# Reading an antibody interface, edit by edit

The target is an IDEAL domain-containing protein from Bacillales: MRKEKRGDRVVTMEDVIRAYKCRDPEERIPVLRLELDYELALLYEAMRSQNYIQKQKCLQRLWELRRELLMLEEL

The starting binder is an antibody Fv: VH: QVQLQQWGAGLLKPSETLSLTCAVYGGSITGHFWSWIRQPPGKGLEWIGEINYYGLKLYNPSLKSRVTMSVDTSKNQFSLKVSSVTAADTAVYFCARLTVSDDSKAVWGKGTTVTVSS VL: QSVLTQPPSASGTPGQRVSISCSGSSSNIGIDGVWWYQQLPGTAPKLLIFLNDYRPSGVPDRFSGSKSGTSASLAISGLRSEDEADYYCAAMDDFLLAWVFGTGTKVTVL

Here is the predicted structure of the unmutated complex.
């Protein structure tokens, strides 16, 4: 949302960039879905090859990505 | 070898604002969620909230109205404020990364003892 | 449920197996994983188990975890005097969108 205030403070481009970088679920959610797909593929390969260390890492990353997605969808 | 160093005022009067800062050394704040946890004397752990590197936040619902968290990626730091403190806020306060991430371990700060006196 | 329930204490002699239960709900342990933390006297907690039964690097294999339904368990086999500590389970609660910690269990080595 663009905001301009008279007489008090001029909204700078850096204000806009900071707001965009910090809180835009519309930009982050599509990227998160791609990251989820990638980690699911890595998990599948780790399970097929019985790579228990990689499986462990993939499961943790998937948990973190799912949590982030849930948080963004509730905001 | 990620390490957390935390600081802030440890003695407060009722109604003051608790302010703590946690710095991350040996790693980057980016890509992770960072938590605050407290432990009243002789009692268990209570999660306060967490913030990630781009400012996404979760709060313990019982504390949410009084808690503010922030992150400063340029300083590799994150911070906690708890407003309107009472004796019930007396505790050791920890900053932490609660879970593993990639090749990084979970890590906790040493704790800051906060006492709210009359 | 705003807290996970653990027994307040557990004890054993060196070499024994000690188990600690952790009771939660369908909105936390039932859906998410369980984390376990060890807190030695006078120190900050450290992670022992994540996602039910995975050990981070450096945690001895005598520590193991399990989960069934809405409950979880931490087992310490081959109990040693250095295992005397407080143990906490934790889980994310998907309804509250919050981490919930267990009530804590003090393990005593007799």
């Amino acid at each position: 949302m663009r905001k301009e205030k008279r007489g008090d403070r001029v909204v700078t481009m850096e204000d806009v960039i900071r707001a965009y970088k910090c809180r835009d679920p519309e930009e982050r959610i599509p990227v998160l879905r791609l990251e989820l797909d990638y980690e699911l593929a890595l998990l599948y390969e780790a399970m097929r090859s019985q790579n228990y260390i990689q499986k462990q890492k993939c499961l943790q990353r998937l948990w973190e990505l799912r949590r982030e997605l849930l948080m963004l969808e509730e905001l | 070898q990620v390490q957390l160093q935390q600081w802030g005022a440890g003695l407060l009067k009722p109604s003051e604002t608790l302010s703590l800062t946690c710095a991350v050394y040996g790693g980057s704040i980016t890509g992770h969620f960072w938590s605050w946890i407290r432990q009243p004397p002789g009692k268990g752990l209570e999660w306060i909230g967490e913030i990630n590197y781009y400012g996404l936040k979760l709060y313990n619902p019982s504390l949410k109205s009084r808690v503010t968290m922030s992150v400063d990626t340029s300083k590799n730091q994150f911070s906690l404020k708890v407003s309107s403190v009472t004796a019930a806020d007396t505790a050791v306060y920890f900053c932490a990364r609660l879970t593993v991430s990639d090749d990084s371990k979970a890590v906790w700060g040493k704790g800051t003892t906060v006492t709210v006196s009359s | 449920q705003s807290v996970l329930t653990q027994p307040p204490s557990a004890s054993g002699t060196p070499g024994q197996r000690v188990s600690i239960s952790c009771s939660g709900s369908s909105s936390n342990i039932g859906i998410d994983g369980v984390w376990w933390y060890q807190q030695l006297p006078g120190t900050a907690p450290k992670l022992l188990i994540f996602l039910n039964d995975y050990r981070p690097s450096g945690v001895p294999d005598r520590f193991s975890g399990s989960k069934s339904g809405t409950s979880a368990s931490l087992a310490i086999s081959g109990l040693r005097s250095e295992d005397e500590a407080d143990y906490y389970c934790a889980a994310m609660d998907d309804f509250l969108l919050a981490w919930v910690f267990g009530t804590g269990t003090k393990v005593t080595v007799l």

The site is mostly helical, running from Q56 to L75 of the target and mixing charged side chains with hydrophobic ones such as W63 and M71. Binder residues always carry the label heavy or light, and unlabelled residues are the target's. Numbering is sequential along each chain, not by an antibody scheme.

Every structure and binding effect here is computed, so treat each as a plausible guess rather than a measurement. Each step edits the working design, the best variant so far.

## CDR-H2 and the light-chain loops

Step 1 is heavy Y54→T/L58→A. The tyrosine hydrogen-bonds to E68, and the leucine rests on M71. Is this variant worth synthesizing for tighter binding?

Result: Likely yes. It is predicted to bind better and becomes the working design. The threonine only grazes C22 and the alanine M71, while heavy F33 gains contact with R67. Smaller side chains may let the loop settle differently, but neither edit can be credited alone.

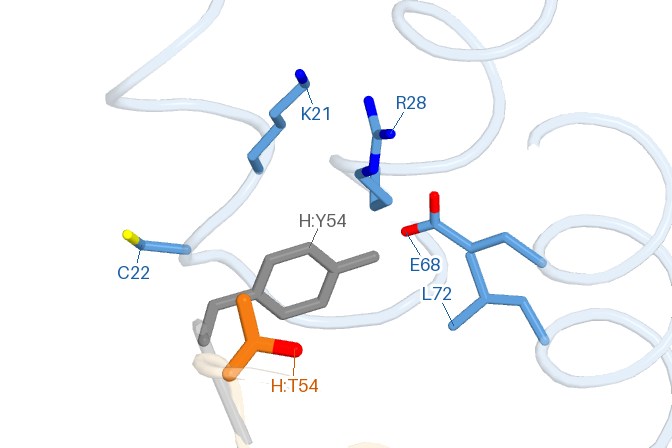
Heavy Y54→T, with the old side chain in gray, the new in orange and target residues including C22, R28 and E68 in blue. These views use one predicted model apiece and draw its polar contacts as dashes; a bond that most other predictions lack is treated as absent in the text.

Step 2 is light M92→F, replacing a methionine that lies against W63 and R67. Is this a better binder than the working design?

Result: Yes, by prediction, and the edit is carried forward. The ring touches R67 and M71, light D94 and light L97 reach L70, and heavy Y53 hydrogen-bonds to the K21 backbone, though some other contacts lapse. A rigid ring probably suits the hydrocarbon stem of the arginine.

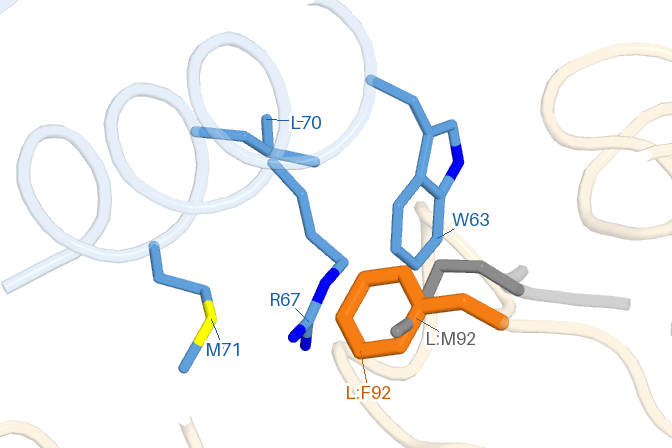
Light M92→F beside target W63, R67, L70 and M71.

Step 3 pairs heavy D103→G/light D32→E. Heavy D103 brushes K57, while light D32 hydrogen-bonds to W63 and forms a salt bridge with R66. Would dropping this pair mean missing a better binder?

Result: No, drop it; predicted binding falls steeply. The glutamate keeps those bonds, the glycine skims K57 and Q60, and light L51 leaves Q60. These modest changes do not explain so large a loss.

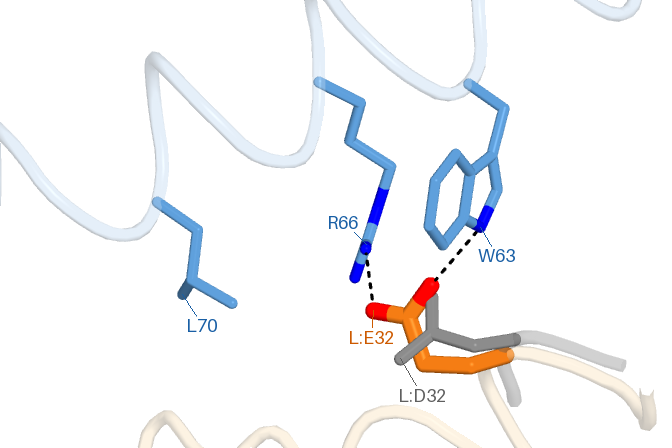
Light D32→E with target W63, R66 and L70.

Step 4 is heavy A58→S/light F92→Y. The alanine just reaches M71, and the phenylalanine sits against R67 and M71. How does the pair change affinity?

Result: Predicted affinity is about unchanged, so the working design stays. The serine still grazes M71, and the tyrosine meets W63 and R67. Both swaps are conservative, which may be why they are tolerated.

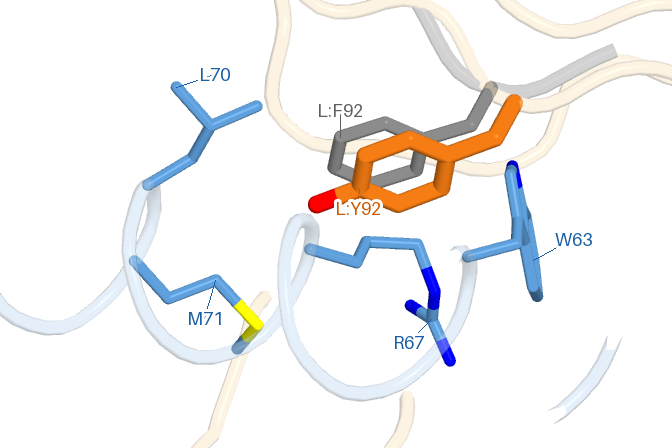
Light F92→Y among target W63, R67, L70 and M71.

Step 5, light F92→D, trades the same ring on R67 and M71 for a negative charge. Is it worth making for a tighter grip?

Result: No, it is expected to bind worse. The aspartate touches W63 and forms a salt bridge with R67, but contact with M71 goes and heavy Y53 lets go of K21. The ion pair probably cannot repay the loss of an aromatic surface and the cost of stripping water from a charge.

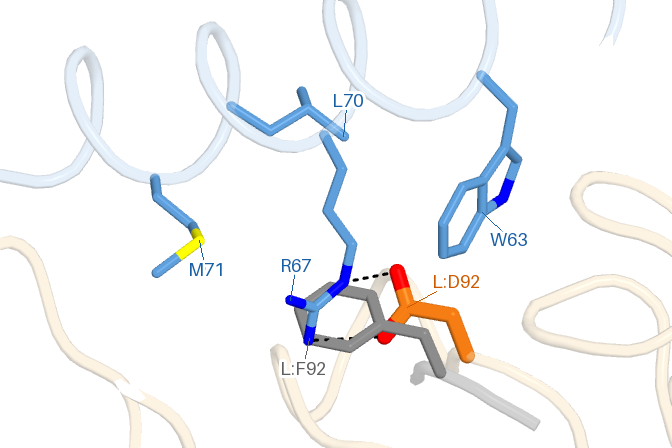
Light F92→D near target W63, R67, L70 and M71.

Step 6 is light L51→F, enlarging a leucine that nestles against Q60 and W63. Does this version beat the working design?

Result: No, it is modelled as a poorer binder. The ring keeps only W63, and across the interface heavy Y53 loses K21 and R23. The extra bulk may nudge the whole antibody out of position.

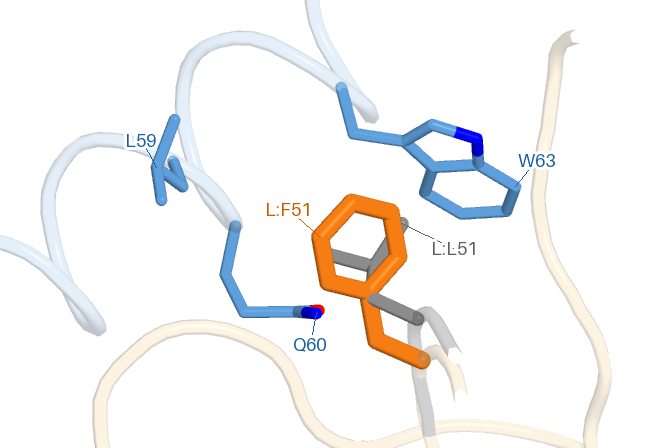
Light L51→F facing target L59, Q60 and W63.

## The heavy-chain loops

Step 7 is heavy T99→K/S101→Q in CDR-H3. Both old residues lightly touch Q60 and E64, and the threonine also brushes W63. Would skipping this pair cost us a better binder?

Result: No, predicted binding is far worse. The complex cannot be modelled reliably, so there are no new contacts to read. Longer side chains might crowd the helix, but that is a guess.

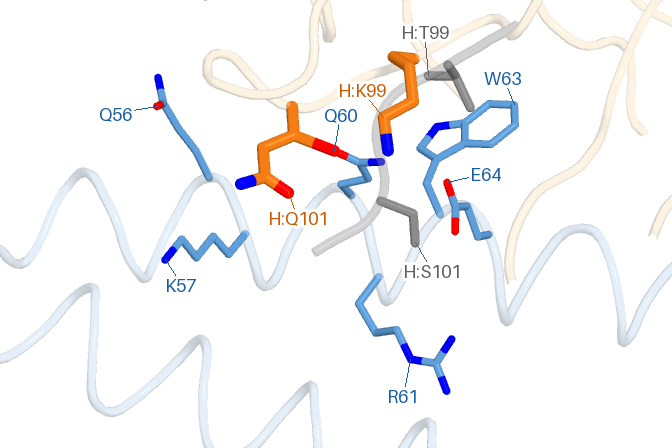
Heavy T99→K/S101→Q with target residues including Q60, R61, W63 and E64.

Step 8 is heavy N52→S/A58→S, where the old residues make glancing contact with E68 and M71 respectively. What happens to affinity?

Result: It is predicted to stay about level, and neither edit is kept. Heavy S52 has no consistent partner, and heavy S58 still skims M71. Such marginal contacts presumably contribute little.

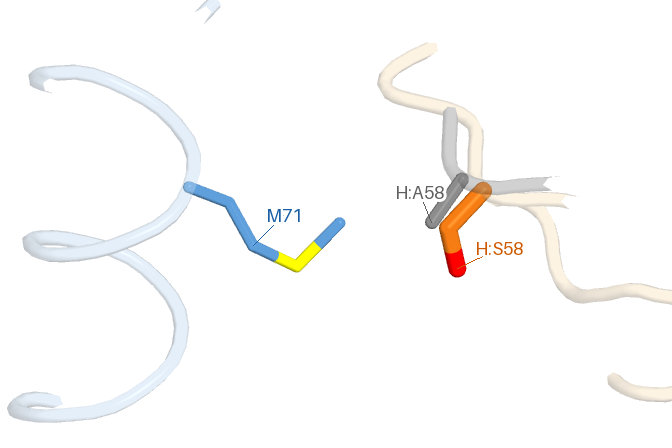
Heavy A58→S next to target M71.

Step 9 is heavy T54→Y/A58→S, which restores the starting tyrosine. The threonine currently leans on R23, and the alanine grazes M71. Is this one worth synthesizing?

Result: Likely yes; computed binding improves, and both edits enter the working design. The tyrosine lies across R23, R28 and E68, with a hydrogen bond to E68 and a backbone hydrogen bond to R23. Heavy F33 regains R67, heavy Y53 releases K21, and the serine only brushes M71. The ring's reach is a plausible explanation, though no variant tests it alone.

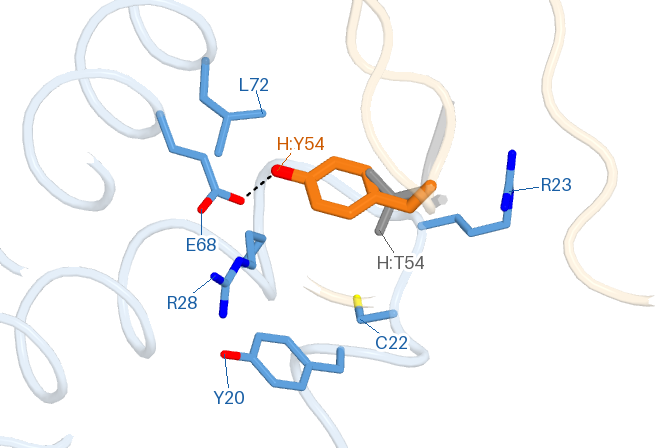
Heavy T54→Y amid target residues including R23, R28 and E68.

## CDR-L3 and CDR-H2

Step 10 is light F95→S, removing a ring that has no lasting contact with the target. Is the serine version the better binder?

Result: No, they are predicted to be on par, and the phenylalanine stays. The serine finds no partner either, suggesting that this position lies outside the interface.

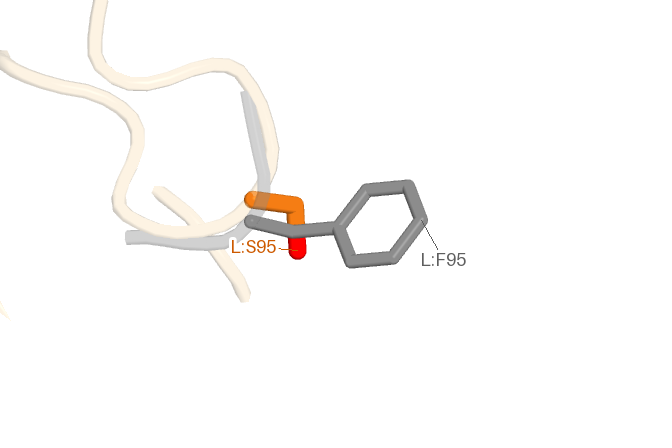
Light F95→S, with no target residue close enough to draw.

Step 11 is heavy Y54→M/light W99→D. The tyrosine spans R23, R28 and E68, and the tryptophan presses against W63. Would leaving this pair out mean missing an improvement?

Result: No, expected binding drops sharply, and no dependable structure of the complex emerges. Removing aromatic contacts from separate parts of the site is a likely cause, but the blame cannot be divided.

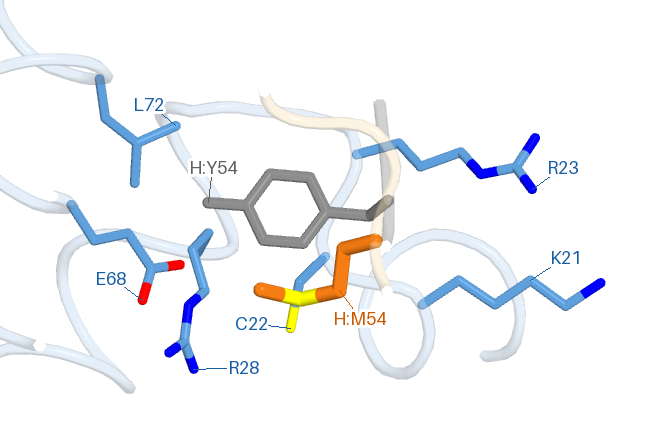
Heavy Y54→M with target residues including R23, R28 and E68.

## CDR-H3 beside Q60 and R61

Step 12 is heavy T99→S. In the current working design, the threonine rests on Q60 and hydrogen-bonds to it. How does affinity respond?

Result: The prediction hardly moves, so the threonine remains. The serine only brushes Q60, which suggests that the hydrogen bond is worth little.

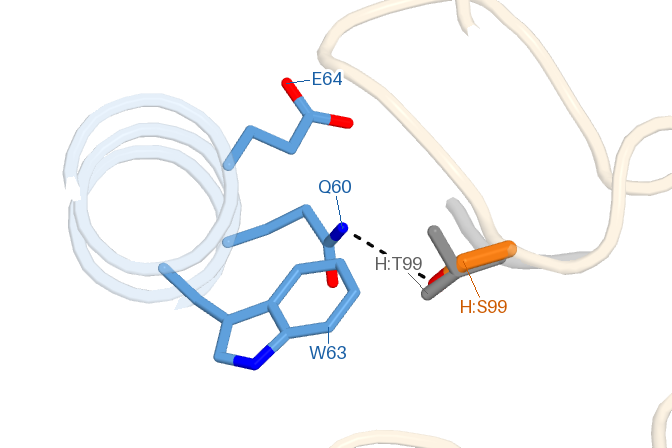
Heavy T99→S near target Q60, W63 and E64.

Step 13 is heavy S104→G, at a serine with no regular target contact. Is it worth making for tighter binding?

Result: Likely yes. It is predicted to bind better and becomes the working design. The glycine has no steady contact either, but nearby heavy D102 gains a salt bridge with R61. Glycine's backbone freedom may help the loop present that aspartate.

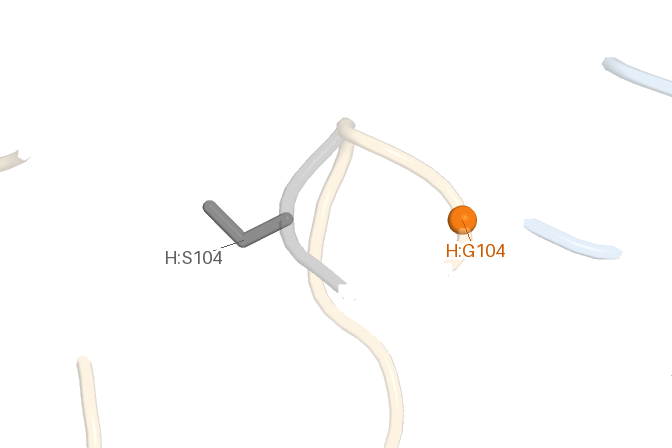
Heavy S104→G, with the old binder laid onto the new pose and no target residue near enough to draw.

Step 14, heavy D102→Y, replaces the aspartate paired with R61. Does a tyrosine make a better binder?

Result: No, the prediction is poorer. The ring lies against R61 and heavy V100 gains a backbone hydrogen bond to Q60, but the salt bridge is gone. This arginine appears to prefer an opposite charge, whereas R67 favors a ring at light position 92.

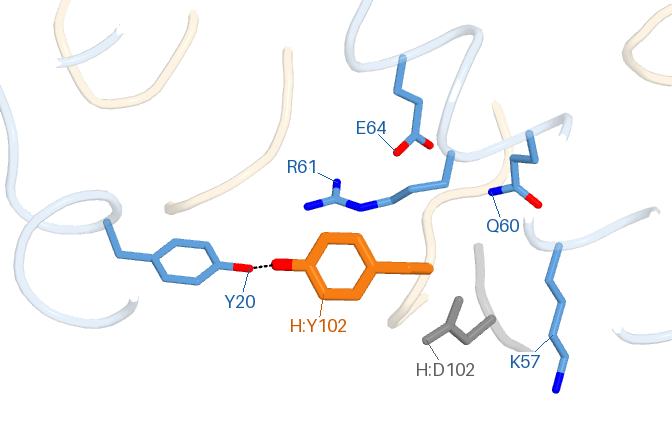
Heavy D102→Y with target residues including K57, Q60 and R61.

## The patch around M71

Step 15 is heavy F33→L/L56→Y. The phenylalanine covers R67, E68 and M71, and the leucine meets M71, L72 and L75. Would cutting this pair from the panel lose a better binder?

Result: No, modelled binding is much weaker. Heavy L33 scarcely reaches R67, heavy Y56 holds only M71, and light L51 loses Q60. Thinner packing probably explains the fall, though either edit could be responsible.

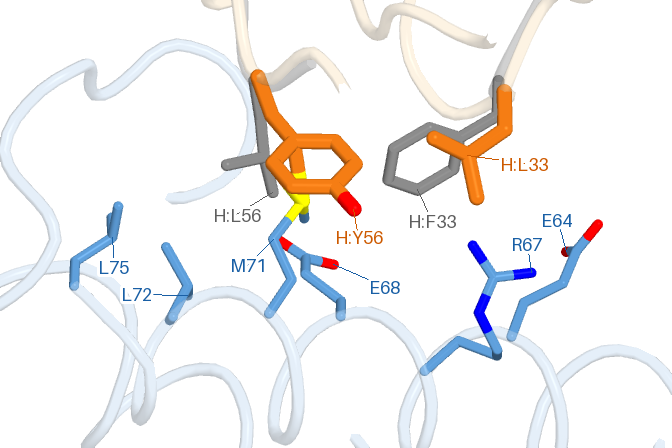
Heavy F33→L/L56→Y beside target residues including R67, E68, M71, L72 and L75.

Step 16 is heavy L56→V alone, shortening the leucine on M71, L72 and L75. What does that do to affinity?

Result: It is predicted to lower it. The valine touches E68, M71 and L72 but misses L75. Heavy Y54 loses its hold on E68, which hydrogen-bonds to heavy N52 instead. Valine seems too short to span the patch without rearranging the loop's contacts.

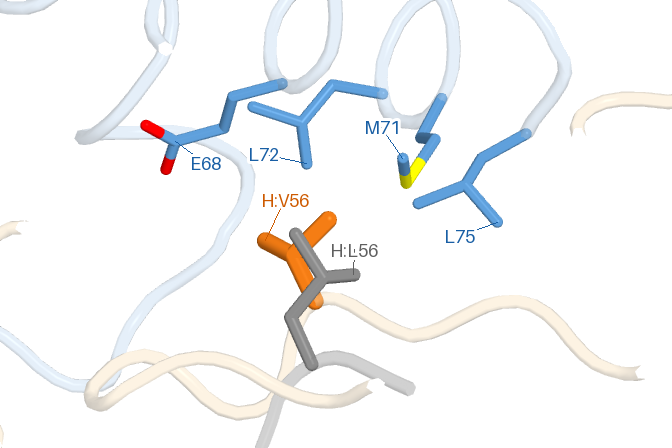
Heavy L56→V against target E68, M71, L72 and L75.

## The whole interface

The best design comes from step 13 and is predicted to bind far better than the start. Its net edits are heavy L58→S/S104→G and light M92→F: VH: QVQLQQWGAGLLKPSETLSLTCAVYGGSITGHFWSWIRQPPGKGLEWIGEINYYGLKSYNPSLKSRVTMSVDTSKNQFSLKVSSVTAADTAVYFCARLTVSDDGKAVWGKGTTVTVSS VL: QSVLTQPPSASGTPGQRVSISCSGSSSNIGIDGVWWYQQLPGTAPKLLIFLNDYRPSGVPDRFSGSKSGTSASLAISGLRSEDEADYYCAAFDDFLLAWVFGTGTKVTVL

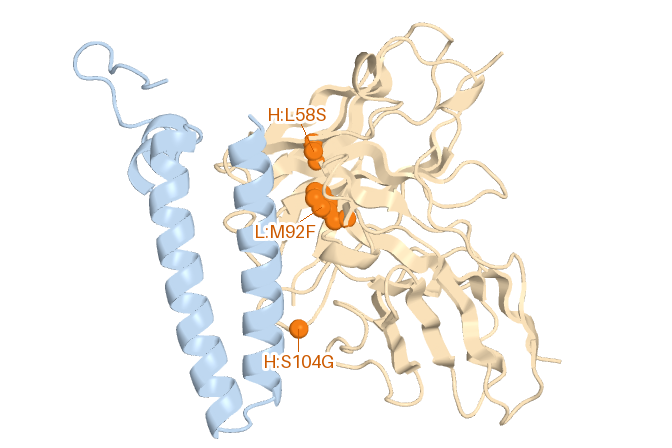
The final complex, with the target pale blue, the binder pale orange and side chains that differ from the start as orange spheres.

On the light chain, the predictions favor an aromatic ring at position 92 against R67, and leucine at position 51. In the final model, light W35 and light W99 flank W63, while light D32 and light D94 pair with R66, though none of these is tested alone.

On the heavy chain, they favor leucine at position 56 across M71, L72 and L75, aspartate at 102 facing R61, and glycine at 104. The best design also keeps the rings of heavy F33 and heavy Y54 around E68, with small side chains at heavy positions 58 and 99.

The predictions argue against aspartate at light 92, a bulkier ring at light 51, a shorter side chain at heavy 56 and loss of the charge at heavy 102. The steepest losses come from paired edits, so caution about stripping interface aromatics or lengthening CDR-H3 side chains rests on less direct evidence.